# Shaping an antibody Fv against YqkB

A valine sits in a loop of YqkB, an uncharacterized protein from Bacillus subtilis, just beyond a run of alternating glycines and cysteines. An antibody Fv is modelled against this loop, a short helix and the neighbouring strands.

Target sequence: MNIHVTDAAKQALQQAFDANPGKKAQLRYDAEGCGCAVSGVPTIWLAEELTGQCEQLETNGIPLYIQSSQKVFFDDQMTIDYNEKAKTLALKSPAEMLSPRMSILVK

Starting Fv: VH: EVQLVESGAEVKKPGSSVKVSCKASGYTFKAAYIHWVRQAPGQGLEWMGGIDPEDGSPYYAQKFQGRVTITADESTSTAYMELSSLRSEDTAVYYCARAHRLSTGTFTVWGQGTTVTVSS VL: QSALTQPASVSGSLGQSVTISCTGTSSDVGSYDLVSWYQQHPGKAPNLMIYEDFDNPGVSNRFSGSKSGNTASLTISGLQAEDEADYYCSSYASSGQIVFGGGTKLTVL

Predicted starting complex, target first:
């Protein structure tokens, strides 16, 4: 699984890292939605400790982790971009926009 | 390449049932929901329901509650929609559609459609 | 009856722009932030054009989405003959239901 992080998204992530020294970024599938057929959202979680059995993702210079059990919810190739209108990250694959508004949550 | 291939056209009598299949390929079946959308002749799109293939949990549109059954078979990467107590107004094209688990109800891949004709 | 209201038809001339509206009517289905737009040619399955204000991959940048209050809009610039089709908006209702608008037939003059 490879994630390309655009220059704009790197700037947003670096600002979050600078504001939260010592914390690690984890890509998460958050299924705490309404329990309907359309929900589970991707989120970047900044925390001092990684949750569960995590592995480091291959990226272009951004340290990012994922729980091994959650990899099935994500594509093999993805891009983290920055959504200028929403002032948030976005997650996409070559085939589709996965999430136009991906939050960074500080824990 | 992500594909959804539906079963062939059906002609049914009122009061009977129809079961349409939707075989998925080109992705990990658990990574996306399968939804069912129908379209009566000259009419708009109508959502019928969907299924989470990871645990088999179906979700139904209120209009079809009690008449529709949606299932999935992970071993064959196939979803099914069964509509019972058919009436003439159920004559429509029935589409299956894939929504990525990470997206919120966006249907990026569609089956070719299955025409179901209900006539006496 | 759809909780997302679209005009039944719109028209425009080759090379011009048109805008198709999609307005949420209140109650259990309202103005959601996430609206998708689908194009459907006769005899074909729908095709996703826009997820919010992002073009789906492979979609021409002549198609753009926007939202203001309870109304989402699809704008098609530089109209071409192949743009003549039916267009549907879709959103996710608070009840956990997926809702389509009634559809808009675009005629290119």
């Amino acid at each position: 699984m490879n994630i390309h992080v655009t220059d704009a998204a790197k700037q947003a992530l670096q600002q979050a890292f600078d504001a939260n020294p010592g914390k690690k970024a984890q890509l998460r599938y958050d299924a705490e939605g309404c329990g309907c057929a359309v929900s589970g959202v991707p989120t970047i979680w900044l925390a001092e400790e990684l949750t569960g059995q995590c592995e480091q993702l291959e990226t272009n210079g951004i340290p990012l982790y994922i729980q091994s059990s959650q990899k099935v919810f994500f594509d093999d190739q993805m891009t983290i971009d920055y959504n200028e209108k929403a002032k948030t990250l976005a997650l996409k694959s070559p085939a589709e926009m996965l999430s136009p508004r991906m939050s960074i949550l500080v824990k | 390449e992500v594909q959804l291939v539906e079963s062939g056209a059906e002609v049914k009598k009122p009061g009977s049932s129809v079961k349409v299949s939707c075989k998925a390929s080109g992705y990990t079946f658990k990574a996306a929901y399968i939804h069912w959308v129908r379209q009566a002749p000259g009419q708009g799109l109508e959502w019928m329901g969907g299924i989470d293939p990871e645990d088999g949990s179906p979700y139904y549109a209120q209009k079809f509650q009690g008449r529709v059954t949606i299932t999935a078979d992970e071993s064959t990467s196939t979803a099914y929609m069964e509509l019972s107590s058919l009436r003439s107004e159920d004559t429509a094209v029935y589409y299956c559609a894939r929504a990525h688990r990470l997206s919120t109800g966006t249907f990026t891949v569609w089956g070719q459609g299955t025409t179901v004709t209900v006539s006496s | 009856q759809s909780a997302l209201t679209q005009p039944a038809s719109v028209s425009g001339s080759l090379g011009q722009s048109v805008t198709i509206s999609c307005t949420g009517t209140s109650s259990d289905v309202g103005s959601y932030d996430l609206v998708s737009w689908y194009q459907q040619h006769p005899g074909k399955a729908p095709n996703l054009m826009i997820y919010e204000d992002f073009d789906n991959p492979g979609v021409s940048n002549r198609f753009s989405g926007s939202k203001s209050g309870n109304t989402a809009s699809l704008t098609i610039s530089g109209l071409q003959a192949e743009d003549e089709a039916d267009y549907y908006c879709s959103s996710y209702a608070s009840s956990g239901q997926i809702v389509f608008g009634g559809g808009t037939k675009l005629t290119v003059l």

Nothing here is measured: all structures and effects on binding are computed predictions. Numbering is sequential along each chain and follows no antibody scheme. Binder residues are marked VH or VL, and unmarked residues belong to the target. Each design is made from the incumbent, the best design so far.

## The heavy-chain loops and CDR-L3

With VH Ala31Lys + VH Arg101Ile in place, the binder is predicted to slightly outbind the starting Fv. In CDR-H1, the alanine only grazes Val72, whereas the lysine hydrogen-bonds to the backbone of Phe74. In CDR-H3, the isoleucine gives up the arginine's hydrogen bond to Tyr29 but still packs against Tyr29 and Phe73, rings that plausibly suit a nonpolar neighbour. Neither mutation can be credited alone, and both are carried forward.

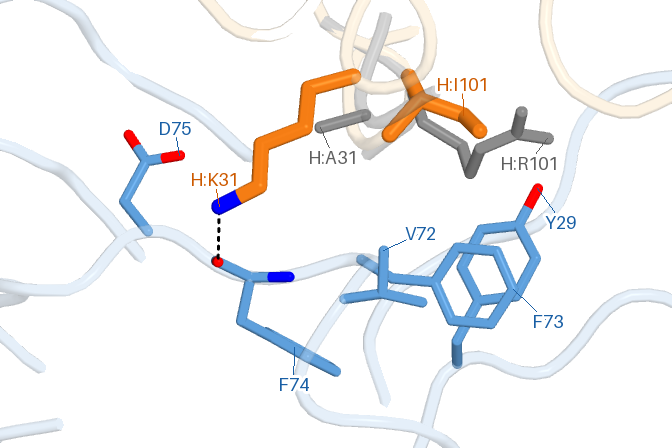
VH Ala31Lys + VH Arg101Ile, with old side chains in gray, new ones in orange, and target Tyr29, Val72, Phe73, Phe74 and Asp75 in blue. In every panel, a dashed line is a polar contact in that particular model; the discussion ignores those that don't recur across predictions.

With the incumbent as the baseline, VH Thr108Tyr + VL Tyr92Val leaves predicted affinity about level. The new CDR-H3 tyrosine keeps the threonine's contact with Glu96 and reaches Met97, adding packing and a hydrogen bond to its backbone. The valine in CDR-L3 loses the old tyrosine's contact with Cys36. A gain and a loss may cancel, but the pair cannot show this. The incumbent stays.

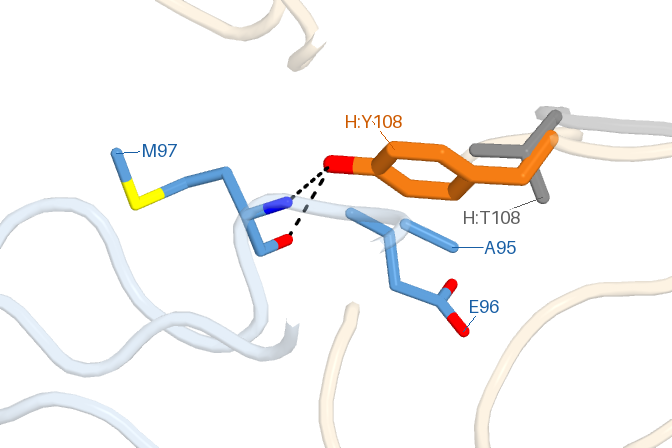
VH Thr108Tyr beside target Ala95, Glu96 and Met97.

VH Ser57Phe makes the Fv bind worse in the prediction. The CDR-H2 serine has no lasting contact with the target, and the mutant cannot be placed reliably, so contacts do not explain the loss.

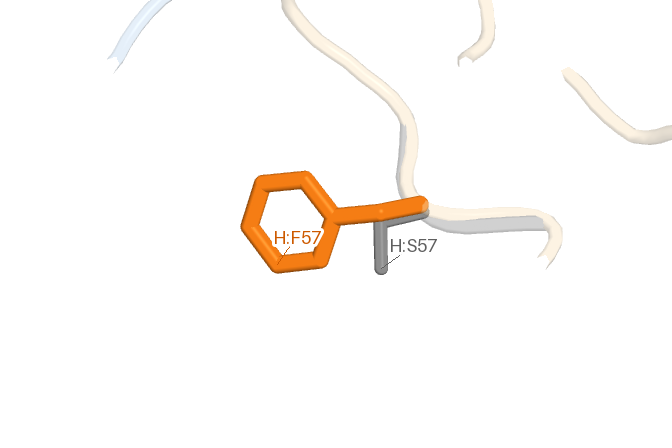
VH Ser57Phe, with the old binder laid onto the new pose and no target residue near enough to draw.

## The light chain near Met97 and Pro100

With VL Phe54His in place, the binder is expected to match the incumbent. The CDR-L2 phenylalanine lies against Asn83, Met97 and Pro100. Histidine keeps all three contacts and adds hydrogen bonds to Asn83 and the Pro100 backbone. These may only repay the cost of stripping water from a more polar ring. Phenylalanine is retained.

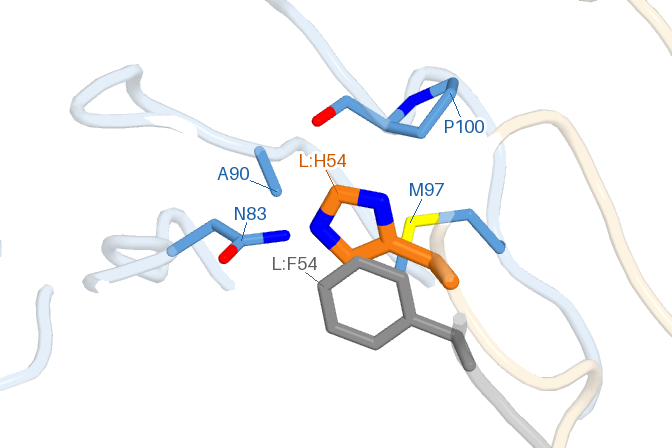
VL Phe54His among target Asn83, Ala90, Met97 and Pro100.

Relative to the incumbent, VL Asp33Tyr + VL Phe54Lys probably lowers predicted affinity. The lysine still touches the phenylalanine's three partners, but the CDR-L1 tyrosine forfeits the aspartate's salt bridge to target Arg101 and finds no steady replacement. The missing charge pair is a plausible cause, although the lysine may contribute. Neither mutation is kept.

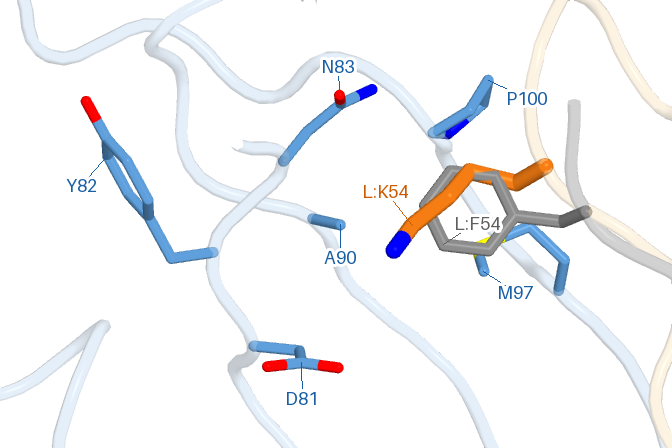
VL Phe54Lys with nearby target residues, including Asn83, Met97 and Pro100.

## Around the Val38 loop and across to CDR-L2

VH Asp55Phe makes the modelled Fv bind better and joins the incumbent. The CDR-H2 aspartate has no steady partner, while the phenylalanine brushes Ser39 and Phe73. Around it, VH Tyr33 gains a hydrogen bond to Tyr29, VH Asp52 gains one to Ser39, and VH Tyr59 meets Gly35, although VL Tyr92 leaves Cys36. Since the ring's own contacts are light, the benefit may come largely from settling its neighbours.

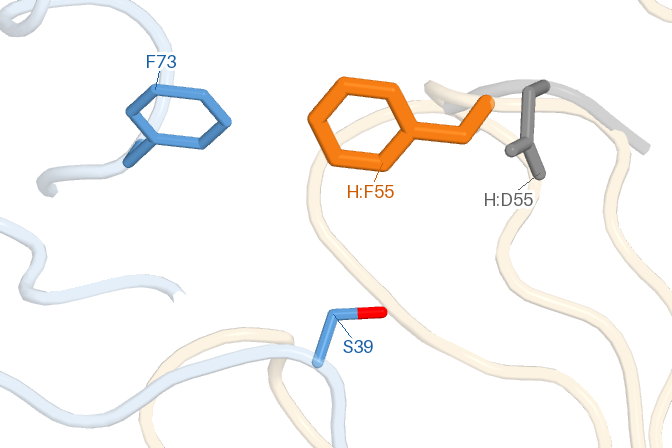
VH Asp55Phe beside target Ser39 and Phe73.

Carrying VL Gly96Asn, the binder is predicted to underperform the incumbent. The CDR-L3 glycine makes a backbone-to-backbone hydrogen bond with Ala37, which asparagine exchanges for packing against Cys36 and Val38. VH Tyr33 also loses its bonds to Tyr29 and the Ser39 backbone. Lacking a side chain, glycine probably lets the two main chains fit closely.

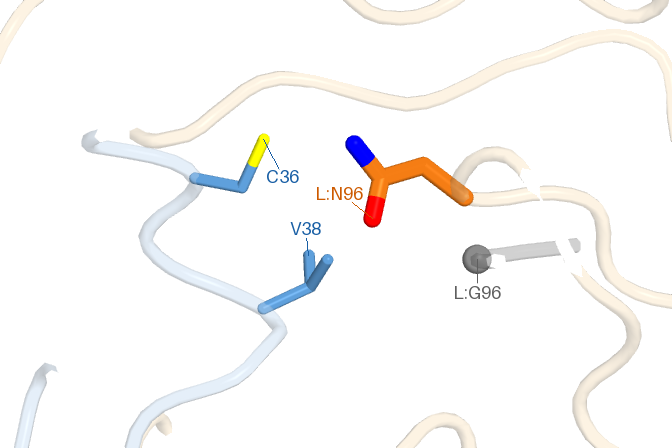
VL Gly96Asn beside target Cys36 and Val38.

Against the same baseline, VL Phe54Ala lowers computed affinity. Alanine loses Asn83 and scarcely reaches Met97 and Pro100. Given that histidine is tolerated, this patch seems to favor a side chain large enough to cover it, perhaps preferably a flat ring.

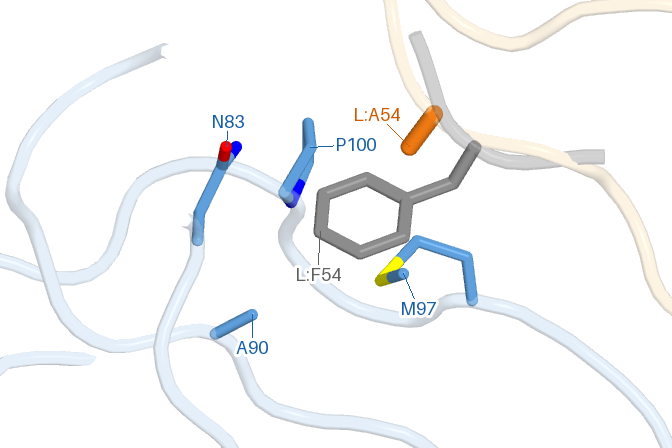
VL Phe54Ala among target Asn83, Ala90, Met97 and Pro100.

VH Pro58Ala yields a weaker predicted binder. Neither residue at this CDR-H2 position holds a target contact, yet VH Asp52 and VH Tyr33 lose their hydrogen bonds to Ser39, and VH Trp47 leaves Ala37. Proline restricts the backbone, so it may help by keeping the loop in shape.

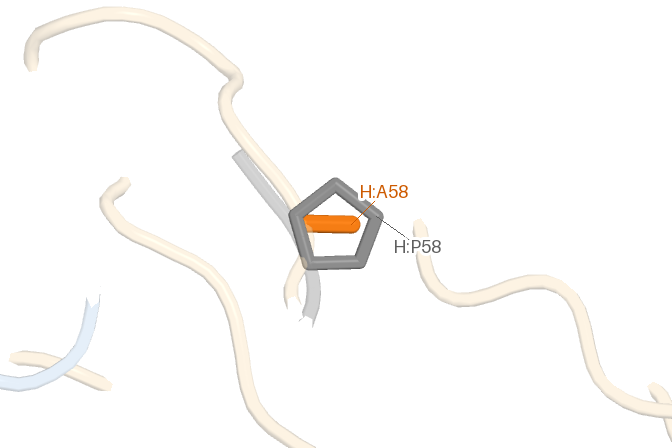
VH Pro58Ala, with no target residue close enough to draw.

With VL Tyr92Leu in place, the binder is expected to outbind the incumbent, and it becomes the new one. Tyrosine lies against Ala37 and Val38, whereas leucine keeps only Val38. Elsewhere, VH Thr108 eases away from Glu96. No added contact explains the gain, though a compact aliphatic side chain may fit the valine more comfortably than a phenol ring does.

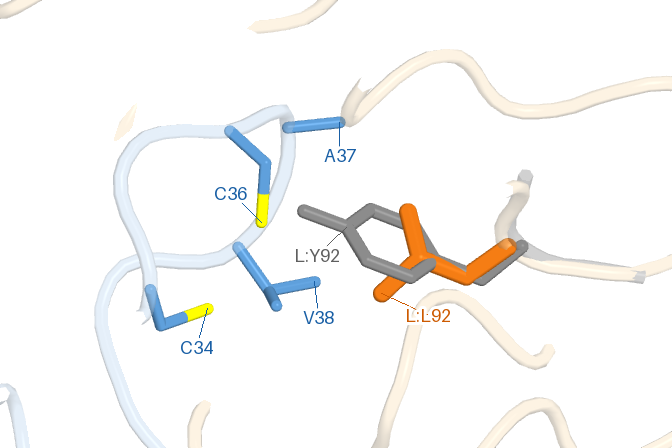
VL Tyr92Leu beside target Cys34, Cys36, Ala37 and Val38.

## CDR-H3, CDR-H2 and their surroundings

Compared with this incumbent, VH Thr104Phe reduces predicted affinity. The CDR-H3 threonine just touches Val38 and Val41, while phenylalanine packs against Val38 and Ser39. However, VH Tyr33 loses Tyr29 and Val38, and VH Lys31 loses its bond to Phe74. The ring appears to win its contacts at the expense of CDR-H1.

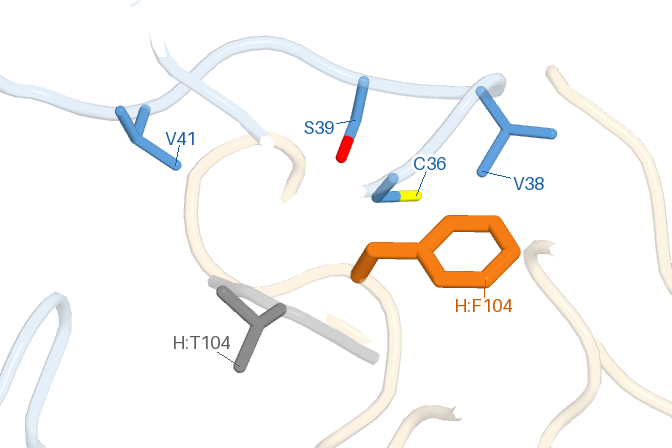
VH Thr104Phe among target Cys36, Val38, Ser39 and Val41.

VH Thr108Gly + VL Ser31Asp makes the Fv bind far worse in the model. Beforehand, the threonine only skims Glu96 and the CDR-L1 serine has no regular partner. Afterwards, no dependable arrangement of the complex emerges. Glycine might loosen CDR-H3, or the added charge might be unwelcome, but the effects cannot be separated.

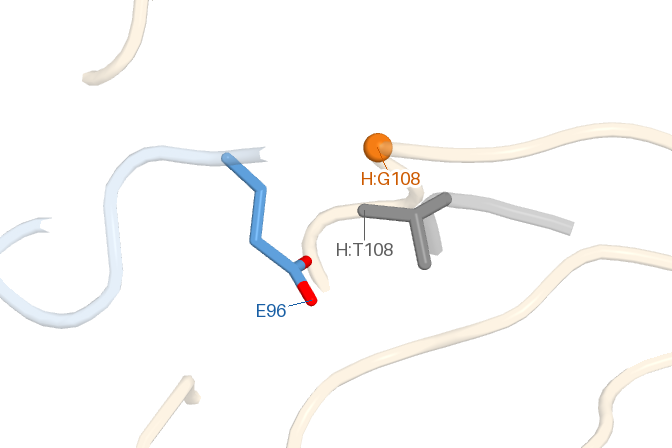
VH Thr108Gly beside target Glu96.

With VH Pro58Ala introduced again, now alongside VL Leu92, the binder is predicted to fall short of the incumbent. Neither proline nor alanine engages the target, and this time the backbone of VL Asp33 loses a hydrogen bond to target Arg101. A penalty in both backgrounds supports a structural role for the proline.

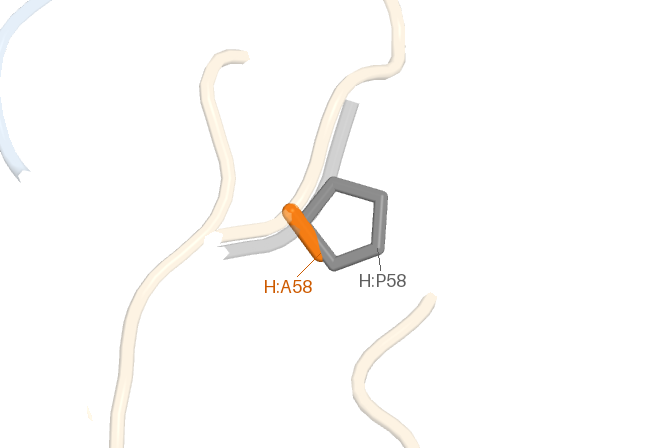
VH Pro58Ala in the VL Leu92 background, with no target residue within drawing range.

Taken alone, VH Thr108Tyr lowers modelled affinity from the incumbent's level. Where threonine hardly meets Glu96, tyrosine packs against it and bonds to the Met97 backbone, while light-chain polar contacts with target Arg101 are lost. Since the glycine-bearing design also fares poorly, threonine may suit this loop for reasons beyond direct contact. The earlier tie involves VL Tyr92Val and a different incumbent, either of which could mask a cost.

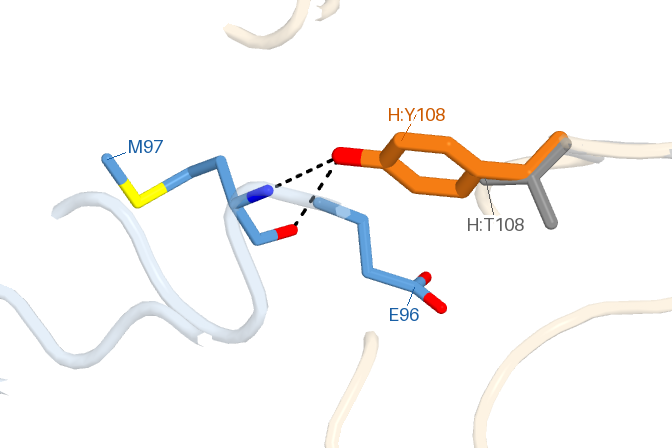
VH Thr108Tyr beside target Glu96 and Met97.

VH Asp52Tyr makes for poorer predicted binding. The CDR-H2 aspartate hydrogen-bonds to Ser39, whereas tyrosine merely brushes Val72. VH Lys31 loses Phe74, and VH Tyr33 loses its Tyr29 bond and its packing against Val38. A short carboxylate seems better matched to the serine than a bulky ring.

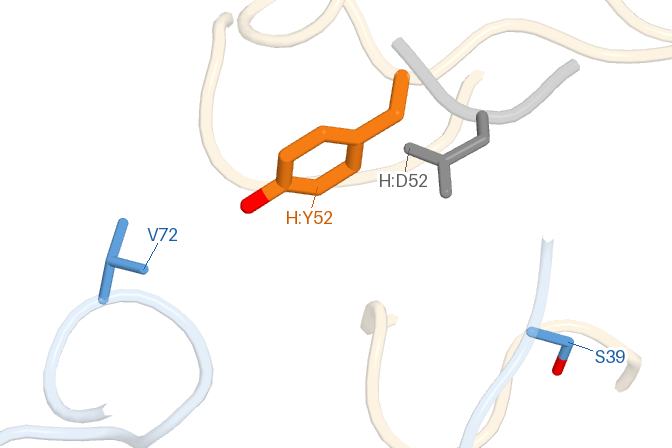
VH Asp52Tyr with target Ser39 and Val72.

With VH Ser103Leu in place, the binder is expected to fall far below the incumbent. The CDR-H3 serine lightly touches Val38 and Leu98, and leucine touches Met97 and Leu98 no more firmly. The Fv shifts on the target, and VH Tyr33 loses its hold on Tyr29, Val38 and the Ser39 backbone. The shift suggests that there is little spare room here.

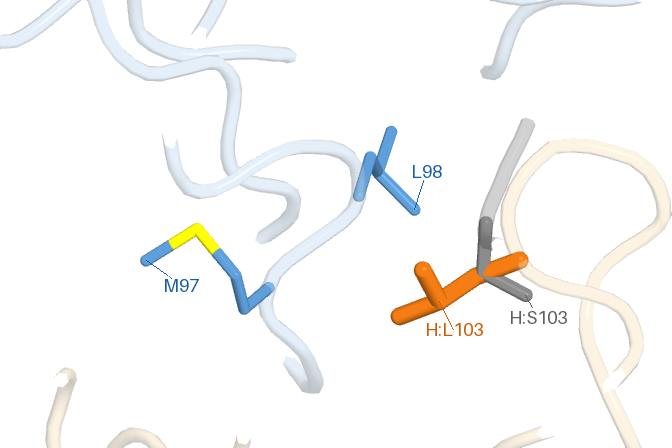
VH Ser103Leu beside target Met97 and Leu98.

## CDR-L2 opposite target Arg101

With the incumbent as the baseline, VL Glu52Asn raises predicted affinity and is kept. Both residues rest against Pro100, but asparagine gives up the salt bridge to target Arg101. Meanwhile, VL Asp53 gains a hydrogen bond to Asn83, and VH His35 meets Ala37. VL Asp33 still pairs with the arginine, so a second carboxylate may cost more in desolvation and local repulsion than it returns.

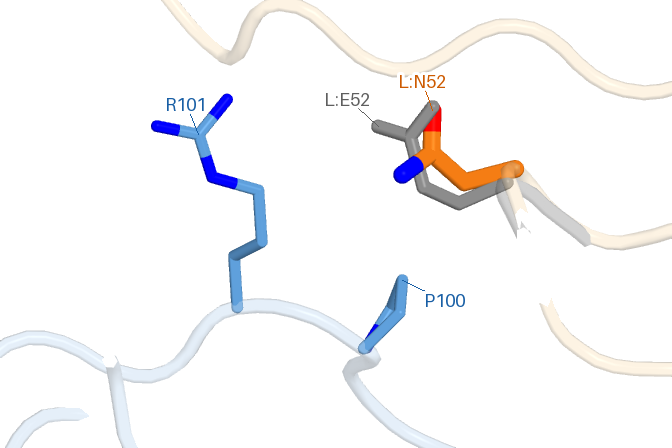
VL Glu52Asn beside target Pro100 and Arg101.

## The whole interface

The best design overall carries VH Ala31Lys + VH Asp55Phe + VH Arg101Ile + VL Glu52Asn + VL Tyr92Leu. It is predicted to bind far better than the starting Fv, and its interface is modelled with moderate confidence.

Final Fv: VH: EVQLVESGAEVKKPGSSVKVSCKASGYTFKKAYIHWVRQAPGQGLEWMGGIDPEFGSPYYAQKFQGRVTITADESTSTAYMELSSLRSEDTAVYYCARAHILSTGTFTVWGQGTTVTVSS VL: QSALTQPASVSGSLGQSVTISCTGTSSDVGSYDLVSWYQQHPGKAPNLMIYNDFDNPGVSNRFSGSKSGNTASLTISGLQAEDEADYYCSSLASSGQIVFGGGTKLTVL

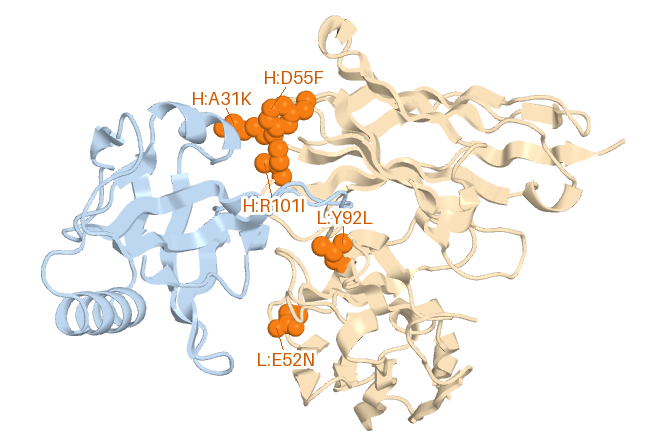
The final complex, with the target in pale blue, the binder in pale orange and the mutated side chains as orange spheres.

The predictions favor nonpolar side chains around the target's aromatic patch. VH Phe55 and VH Ile101 meet Phe73, while VH Leu102 spans Tyr29, Pro42, Phe73, Phe74 and Leu98. Polar contacts border this core, joining VH Lys31 to the Phe74 backbone, VH His100 to Asp75 and VH Arg98 to Glu96. The roles of VH Arg98, VH His100 and VH Leu102 rest on modelled contacts alone.

At the Val38 loop, they favor a close fit: leucine at VL 92, glycine at VL 96 and a short hydrogen-bond acceptor at VH 52, with VH Tyr33 bridging Tyr29 and Ser39. Near Pro100, they favor a ring at VL 54, a neutral amide at VL 52 and probably an acid at VL 33.

They disfavor added bulk at VH 52, 57, 103, 104 and 108, trimming VL 54 to alanine, and replacing the proline at VH 58. On this surface, a new contact tends to bring no predicted benefit when it displaces those around it.